# An antibody Fv against DNA polymerase III subunit psi

The starting design is an antibody Fv modelled against a largely helical surface of the psi subunit of bacterial DNA polymerase III.

Target sequence: MLTPEIKTNLILKEIGIKRYSLRTNSDQSLQKKLHLYQKGNILALLENPFRDFNDQYKDLLRAIISSTNLDKGKEINKTITYCSNNELVEEIKDFEKLKLIIFFGKNSFEYNLDCPFIKAPSLNNLANDKNLKKNLWLDIKQNLKID

Starting design: VH: EVQLVQSGAEVKKPGASVKVSCKASGYLDFFYNFYWVRQAPGQGLEWIGEIRGVASAPNFNEKFKSRATLTVDTSTSTAYLELSSLRSEDTAVYYCARDPFLDYWGQGTLVTVSS VL: DIQMTQSPSSLSASVGDRVTITCKASQNVYDDLAWFQQKPGKAPKGLIYSASSLQSGVPSRFSGSGSGTDFTLTISSLQPEDFATYYCQQNYQYPPTFGQGTKVEIK

Structure prediction before any mutation:
């Protein structure tokens, strides 16, 4: 009913469209989108796709990620849809060799991760507030045990 | 906007030390490093080391580690590179830059080592 | 240390030409490659980061491609202000290392 279910539901949607339409109205109100940006061993969870950020927010995100020294390696962008924390956790587990996860923005996500996890303000709020930047830096140091 | 302004040219004898300053003006937050590179006349670029703008342990190219010192004065946003036991092959233009991505560079400081 | 080898060492080109410079790493550096431009007596200027991403304020005639060990900088239509020396740099592994440079001269 999960991933192959989504492809099957899309095919069945073309064939049995009225059944899917009724369920889609209810299901879409419960579904959430999240944009996953991996660089090396760090995963950023974003409210908007990385490619849609202006240069200021792109530069800030890149600087935050680089400051961890975990940013060496592949760059991967992925957009996911999920209904529950368990689905989000399963999507995150598909990413290899993660050493830190940072969620930028407001979120009610509950922690069930094997990897250090930081909740951070949105990039907009970080860009406009030096104290938020300082607090995020201190959180990174503590979670990575950097002196 | 960030500007990096370096100290003036130096002439030194072999065996002496030199200290180059790099003052950042504008915004330089907690996620950026001072990055040091040199370029001998007619040659390419060589990384010396880096140090965070909020004063932390520096990282060095092993080639320079025994002779180089990197420090930051956080109250003035000024980084310092000190290179001791100078040799003629240390004659170069020394640059500071903002890391990551090296988007802002100082104007360079020529250090000439000659007898 | 990761050795970065650029080709060619120099080239002559005319305004409007398409120019291609290559950079080869001695081992996999993934996408952690940057390109810089340097004019005589001036500090280097960043052009490309992460192999293919354009630095802010850099004209769109500059582009980067490649991943792993083989990388390319392309200038689609050479302009008079583009006559300079170009360097690639890996920042995957300490120490970061630069290519030896490629001098682009007017024909």
């Amino acid at each position: 009913m999960l991933t192959p279910e989504i492809k099957t539901n899309l095919i069945l949607k073309e064939i049995g469209i009225k059944r899917y339409s009724l369920r889609t109205n209810s299901d879409q109100s419960l579904q959430k989108k999240l944009h996953l940006y991996q660089k090396g061993n760090i995963l950023a969870l974003l409210e908007n796709p990385f490619r849609d950020f202006n240069d200021q927010y792109k530069d800030l995100l890149r600087a935050i990620i680089s400051s961890t020294n975990l940013d060496k390696g592949k760059e991967i962008n992925k957009t996911i849809t999920y209904c529950s924390n368990n689905e989000l956790v399963e999507e995150i587990k598909d990413f290899e060799k993660l050493k830190l996860i940072i969620f930028f923005g407001k979120n009610s996500f509950e922690y069930n991760l094997d990897c250090p996890f930081i909740k951070a303000p949105s990039l907009n709020n970080l860009a406009n507030d030096k104290n938020l930047k300082k607090n995020l830096w201190l959180d990174i140091k503590q979670n990575l045990k950097i002196d | 906007e960030v500007q990096l302004v370096q100290s003036g040219a130096e002439v030194k004898k072999p065996g002496a030390s030199v200290k180059v300053s790099c003052k950042a003006s504008g915004y330089l937050d907690f996620f950026y490093n001072f990055y040091w590179v040199r370029q001998a006349p007619g040659q390419g670029l060589e990384w010396i080391g880096e140090i965070r703008g909020v004063a932390s342990a520096p990282n060095f190219n092993e080639k320079f580690k025994s002779r180089a010192t990197l420090t930051v004065d956080t109250s003035t946003s000024t980084a310092y590179l000190e290179l001791s036991s100078l040799r003629s092959e240390d004659t170069a233009v020394y640059y500071c830059a903002r890391d990551p991505f090296l988007d802002y560079w100082g104007q360079g400081t020529l250090v000439t080592v000659s007898s | 240390d990761i050795q970065m080898t650029q080709s060619p060492s120099s080239l002559s080109a005319s305004v409007g030409d398409r120019v291609t410079i290559t950079c080869k790493a001695s081992q996999n550096v993934y996408d952690d490659l940057a390109w810089f431009q340097q004019k005589p007596g001036k500090a280097p200027k960043g052009l490309i980061y992460s192999a293919s991403s354009l630095q802010s304020g850099v004209p769109s005639r500059f582009s980067g491609s490649g991943s792993g060990t083989d990388f390319t900088l392309t200038i689609s239509s050479l302009q008079p202000e583009d006559f300079a020396t170009y360097y690639c740099q890996q920042n995957y592994q300490y120490p970061p290392t630069f290519g030896q440079g490629t001098k682009v001269e007017i024909k």

Binder residues are marked HC (heavy chain) or LC (light chain) and numbered sequentially along each chain, not by an antibody scheme. All structures and changes in binding here are computed, and none has been checked by experiment.

In CDR-H1, HC F30 and HC F31 lie against target helices around A63, K133 and W137, while HC D29 forms a salt bridge with target K133. CDR-H3 rests on target R62, A63 and S66. The light chain meets the target loop at K72 and G73, and LC D32 pairs with target K39. Each candidate is built on, and compared with, the best design so far, called the template.

## Candidate 1: HC Y32→D

HC Y32 in CDR-H1 rests against target A63. With aspartate there, predicted binding is greatly reduced. The new side chain has no stable target contact. The lost packing may matter less than the added negative charge, which could be unfavorable near target D59.

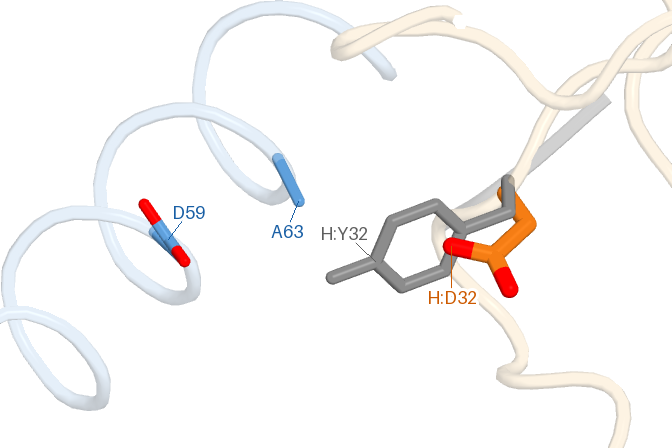
HC Y32→D beside target D59 and A63, with the old side chain in gray, the new one in orange and target residues in blue. These views use one predicted model apiece and draw its polar contacts as dashes; the text goes by what most predictions agree on, which may be fewer bonds.

## Candidate 2: HC S56→L

HC S56 in CDR-H2 makes no lasting contact with the target. Leucine leaves predicted binding essentially unchanged and is not kept. It finds no partner either, so its extra hydrophobic surface probably goes unused.

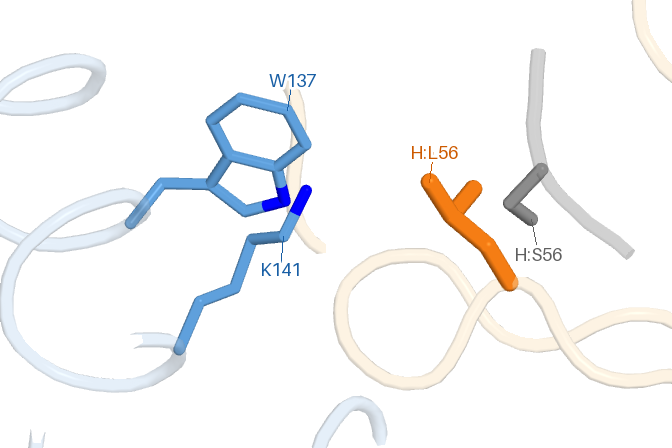
HC S56→L with target W137 and K141.

## Candidate 3: HC F31→G

HC F31 in CDR-H1 nestles among target A63, I64, S67, K133, L136 and W137. The glycine variant underperforms severely in silico, and its position on the target cannot be modelled reliably. Removing the ring probably empties a mostly hydrophobic pocket between helices, and glycine may also loosen the loop.

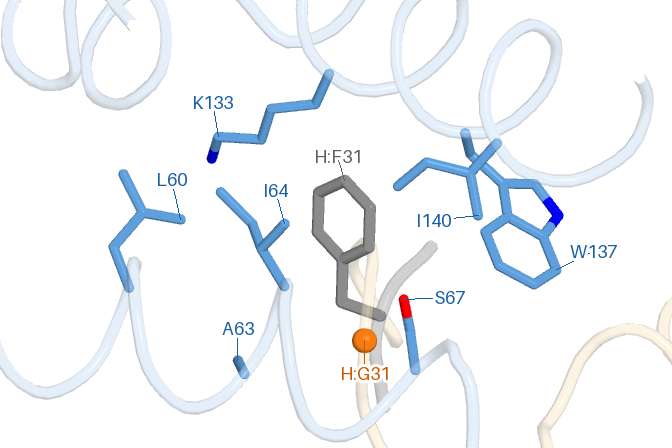
HC F31→G among target residues including A63, I64, S67, K133 and W137.

## Candidate 4: HC A55→N

HC A55 in CDR-H2 has no consistent target partner. With asparagine, the candidate performs about as well as the template in silico and is set aside. HC N55 also stays out of contact. Changes elsewhere, including a hydrogen bond from LC D31 to the backbone of target E75, bring no evident net benefit.

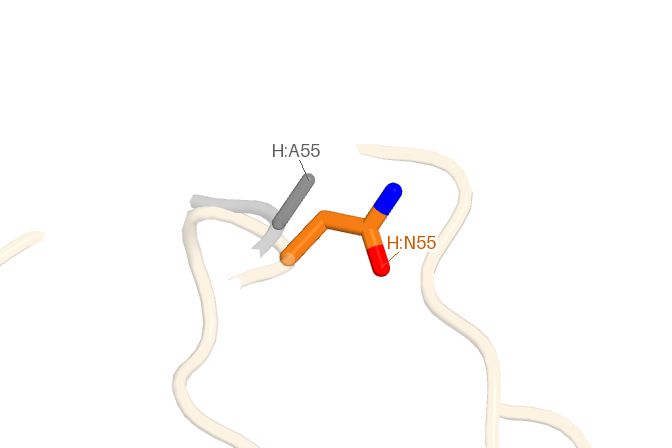
HC A55→N, with no target residue near enough to show.

## Candidate 5: HC Y32→Q

Glutamine now replaces the tyrosine that leans on target A63. Predicted binding is about the same, and the template stays. Like aspartate, glutamine gives up the A63 contact, so that packing appears dispensable. Aspartate's penalty more likely comes from its charge or its shorter side chain.

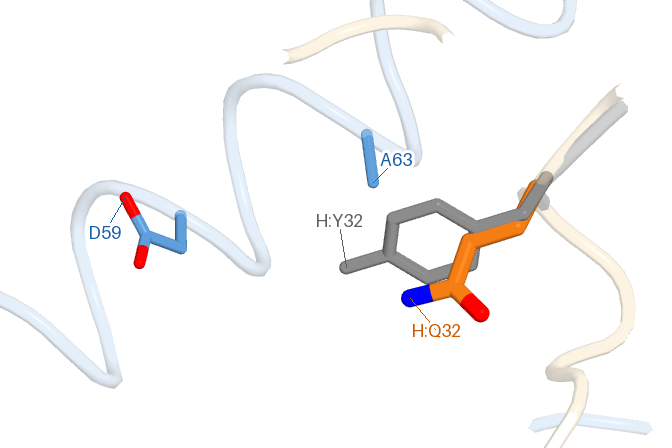
HC Y32→Q with target D59 and A63.

## Candidate 6: HC A55→N and HC P100→V

HC A55 sits clear of the target, whereas HC P100 in CDR-H3 touches target A63 and S66. The double mutant is expected to be a stronger binder and becomes the template.

HC V100 lies against target R62 and A63, and HC N55 grazes target W137 and I146. HC R52 leaves target W137 for N69 and the backbone of S66. Asparagine alone was neutral, which points to the valine or to the combination, but valine is never tested alone. It may keep nonpolar contact with the helix while freeing the backbone from proline's ring.

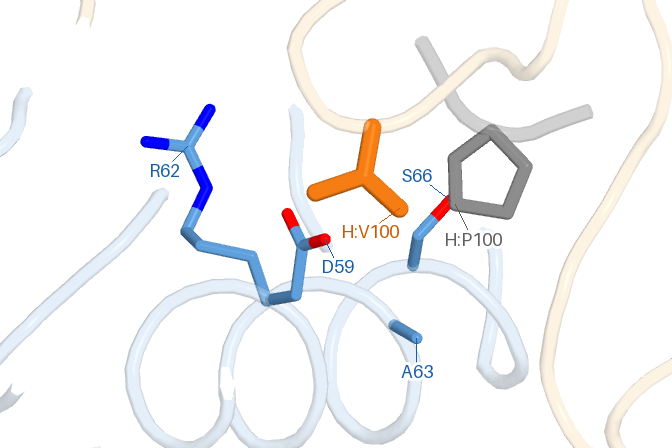
HC P100→V with target D59, R62, A63 and S66.

## Candidate 7: HC Y27→W

In this template, HC Y27 of CDR-H1 only brushes target K130 and K133. Tryptophan makes no clear difference to predicted binding and is not retained. The larger ring settles against target K130 while HC R52 loses its packing with target N69, so the changes may be minor or offsetting.

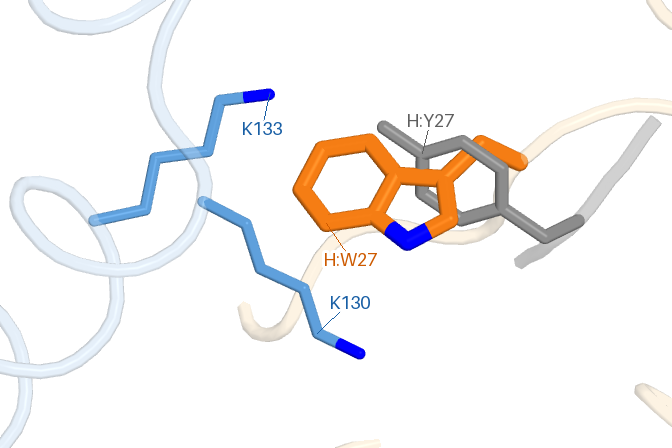
HC Y27→W with target K130 and K133.

## Candidate 8: HC D99→N

HC D99 in CDR-H3 makes only glancing contact with target S66. The asparagine variant outperforms the template in silico and replaces it. HC N99 has no stable contact of its own, but HC L102 now meets target D55, and LC S50 meets target E75. Asparagine keeps roughly aspartate's shape without its charge, which plausibly helps the loop approach a helix bearing target D55 and D59.

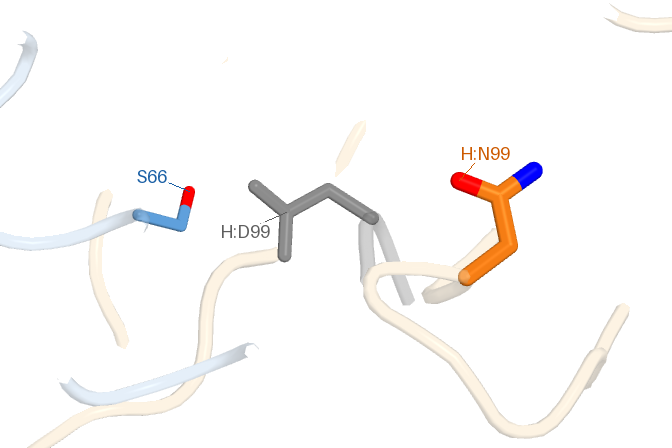
HC D99→N with target S66.

## Candidate 9: LC Q93→G

LC Q93 in CDR-L3 does not engage the target. With glycine, predicted binding is improved, and the mutation is carried forward.

Glycine makes no contact either. Elsewhere, HC N99 gains a hydrogen bond to target D59 and HC Y27 reaches target K130, while several contacts disappear, including a salt bridge from HC R98 to target D59. A more flexible CDR-L3 might let neighboring loops resettle, but the contacts give no direct explanation.

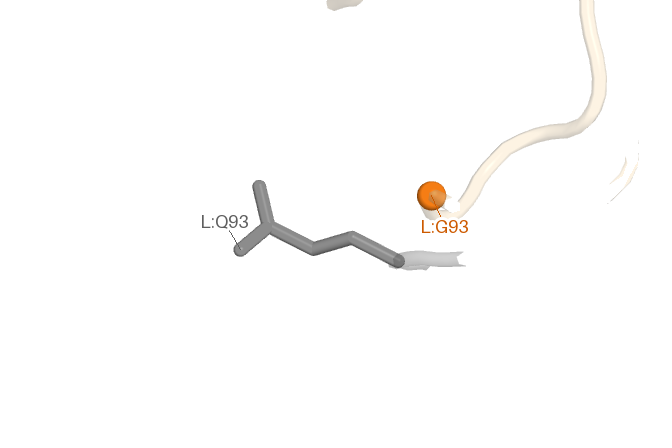
LC Q93→G, with no target residue within drawing range.

## Candidate 10: HC R52→K

HC R52 in CDR-H2 now forms a hydrogen bond with target N69. The lysine variant is expected to be a weaker binder, so arginine stays. Lysine keeps both the charge and the bond, though HC Y27 loses target K130. Arginine's broad, flat guanidinium group may fit better, a difference the local contacts do not resolve.

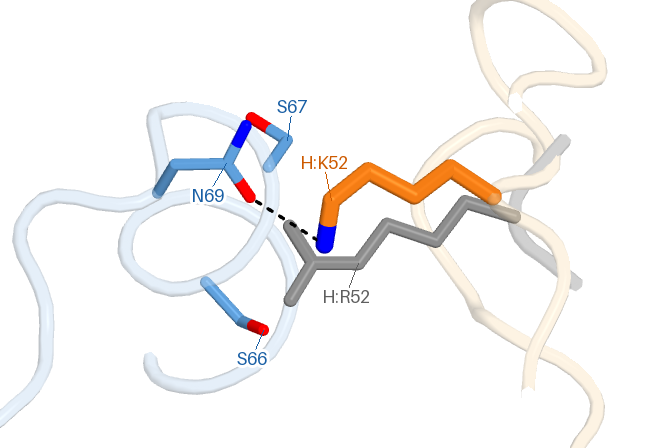
HC R52→K with target S66, S67 and N69.

## Candidate 11: HC D103→A

HC D103 in CDR-H3 holds its negative charge close to that of target D59. Predicted binding is roughly unchanged with alanine, which is not adopted. The like-charge pairing disappears and HC Y27 shifts from target K130 to Q56 and D59, but packing against target K133 and K58 is also lost. These losses may cancel any electrostatic relief.

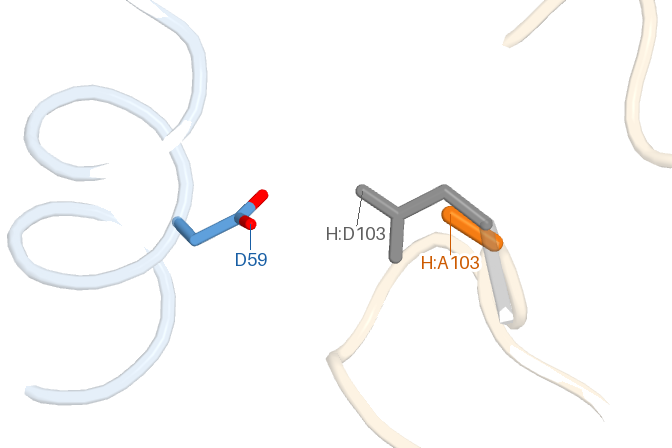
HC D103→A with target D59.

## Candidate 12: LC P95→V

LC P95 in CDR-L3 has no persistent contact with the target. The valine variant underperforms by a wide margin in silico. Valine is also out of contact, yet LC Y30 loses target G73 and HC N99 loses its hydrogen bond to target D59. Proline here commonly sets the shape of CDR-L3, so the damage is probably structural.

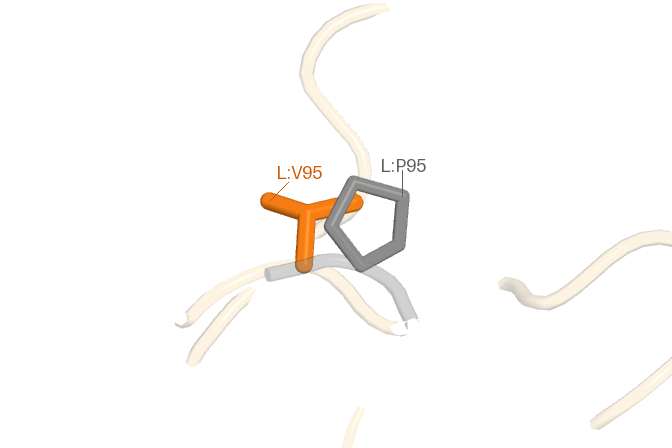
LC P95→V, with no target residue close enough to appear.

## Candidate 13: HC Y32→D

This mutation returns in a template where HC Y32 no longer has a stable target contact. Predicted binding is reduced. Aspartate gains no partner, and HC V100 loses target R62. With no tyrosine contact to forfeit, the cost likely reflects longer-range repulsion or disturbed packing among the binder's own loops.

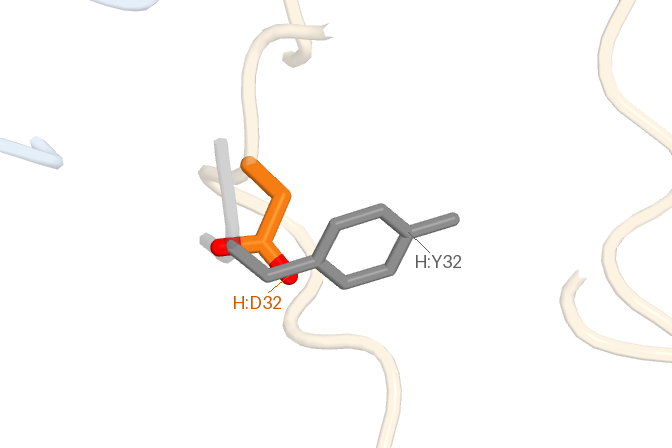
HC Y32→D, with no target residue near enough to draw.

## Candidate 14: HC F30→D

HC F30 in CDR-H1 lies across target K133, K134 and W137. With aspartate, the candidate underperforms in silico. Of those contacts only W137 remains, and the binder's hydrogen bonds to target D59 rearrange. No salt bridge forms with either lysine, suggesting that their nonpolar stems are what this position uses.

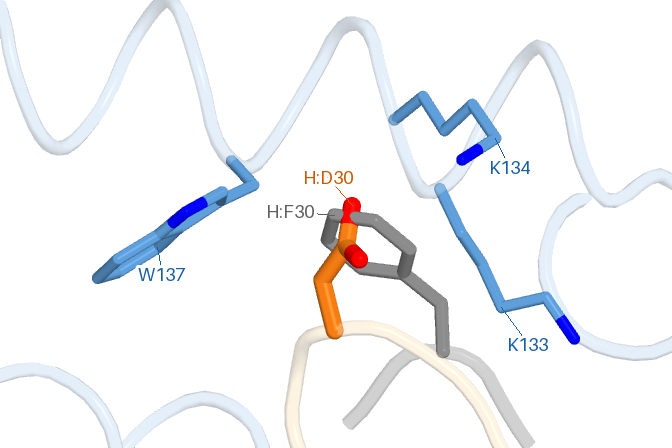
HC F30→D with target K133, K134 and W137.

## Candidate 15: HC R52→K and HC F101→Y

HC R52 bonds to target N69, and HC F101 in CDR-H3 covers target K58, D59 and R62. The double mutant is expected to bind more weakly, and neither mutation is kept. Lysine preserves the N69 bond, but tyrosine retains only target R62, which HC V100 no longer touches. Lysine was already unfavorable alone, so tyrosine fails to rescue it, and its own effect remains uncertain.

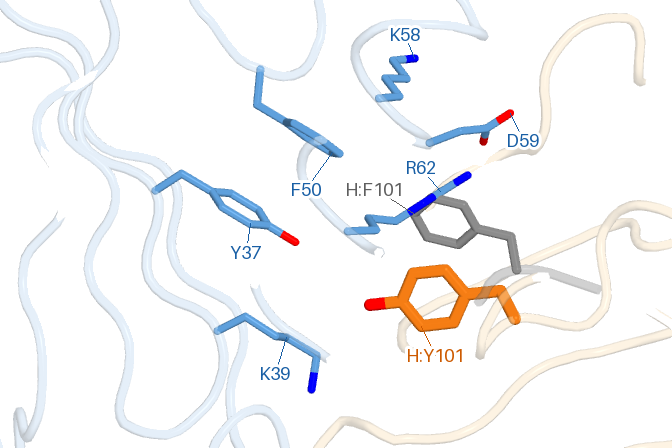
HC F101→Y with target residues including F50, K58, D59 and R62.

## The final design

The best design is candidate 9, which carries HC A55→N, HC D99→N, HC P100→V and LC Q93→G. It is expected to be a much stronger binder than the starting design, and its interface is modelled with confidence.

Final design: VH: EVQLVQSGAEVKKPGASVKVSCKASGYLDFFYNFYWVRQAPGQGLEWIGEIRGVNSAPNFNEKFKSRATLTVDTSTSTAYLELSSLRSEDTAVYYCARNVFLDYWGQGTLVTVSS VL: DIQMTQSPSSLSASVGDRVTITCKASQNVYDDLAWFQQKPGKAPKGLIYSASSLQSGVPSRFSGSGSGTDFTLTISSLQPEDFATYYCQQNYGYPPTFGQGTKVEIK

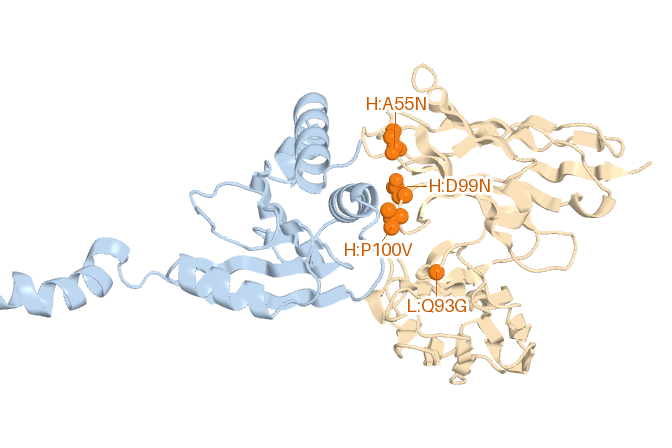
The final complex, with the target in pale blue, the binder in pale orange and side chains that differ from the start as orange spheres.

## What this target wants from a binder

The predictions favor large hydrophobic side chains in CDR-H1, with HC F31 among target A63, I64, S67, K133 and W137, and HC F30 across target K133, K134 and W137. Beside them, HC D29 supplies a salt bridge. Against the target helix running from D55 to R62, they favor an uncharged CDR-H3 tip, with HC N99 bonding to target D59 and HC V100 and HC F101 providing nonpolar contact. At HC 52, near target N69, they prefer arginine to lysine.

On the light chain, the modelled interface keeps LC D32 paired with target K39, and LC Y30, LC N91 and LC Y92 on the target loop at K72 and G73, though none of these positions is varied. Glycine at LC 93 and proline at LC 95 are favored without touching the target, probably through loop shape.

The predictions argue against aspartate at HC 30, HC 32 or HC 99, against stripping away the HC F31 side chain, and against valine at LC 95. Extra bulk at HC 27 or HC 56, or removing the charge at HC 103, offers no predicted gain.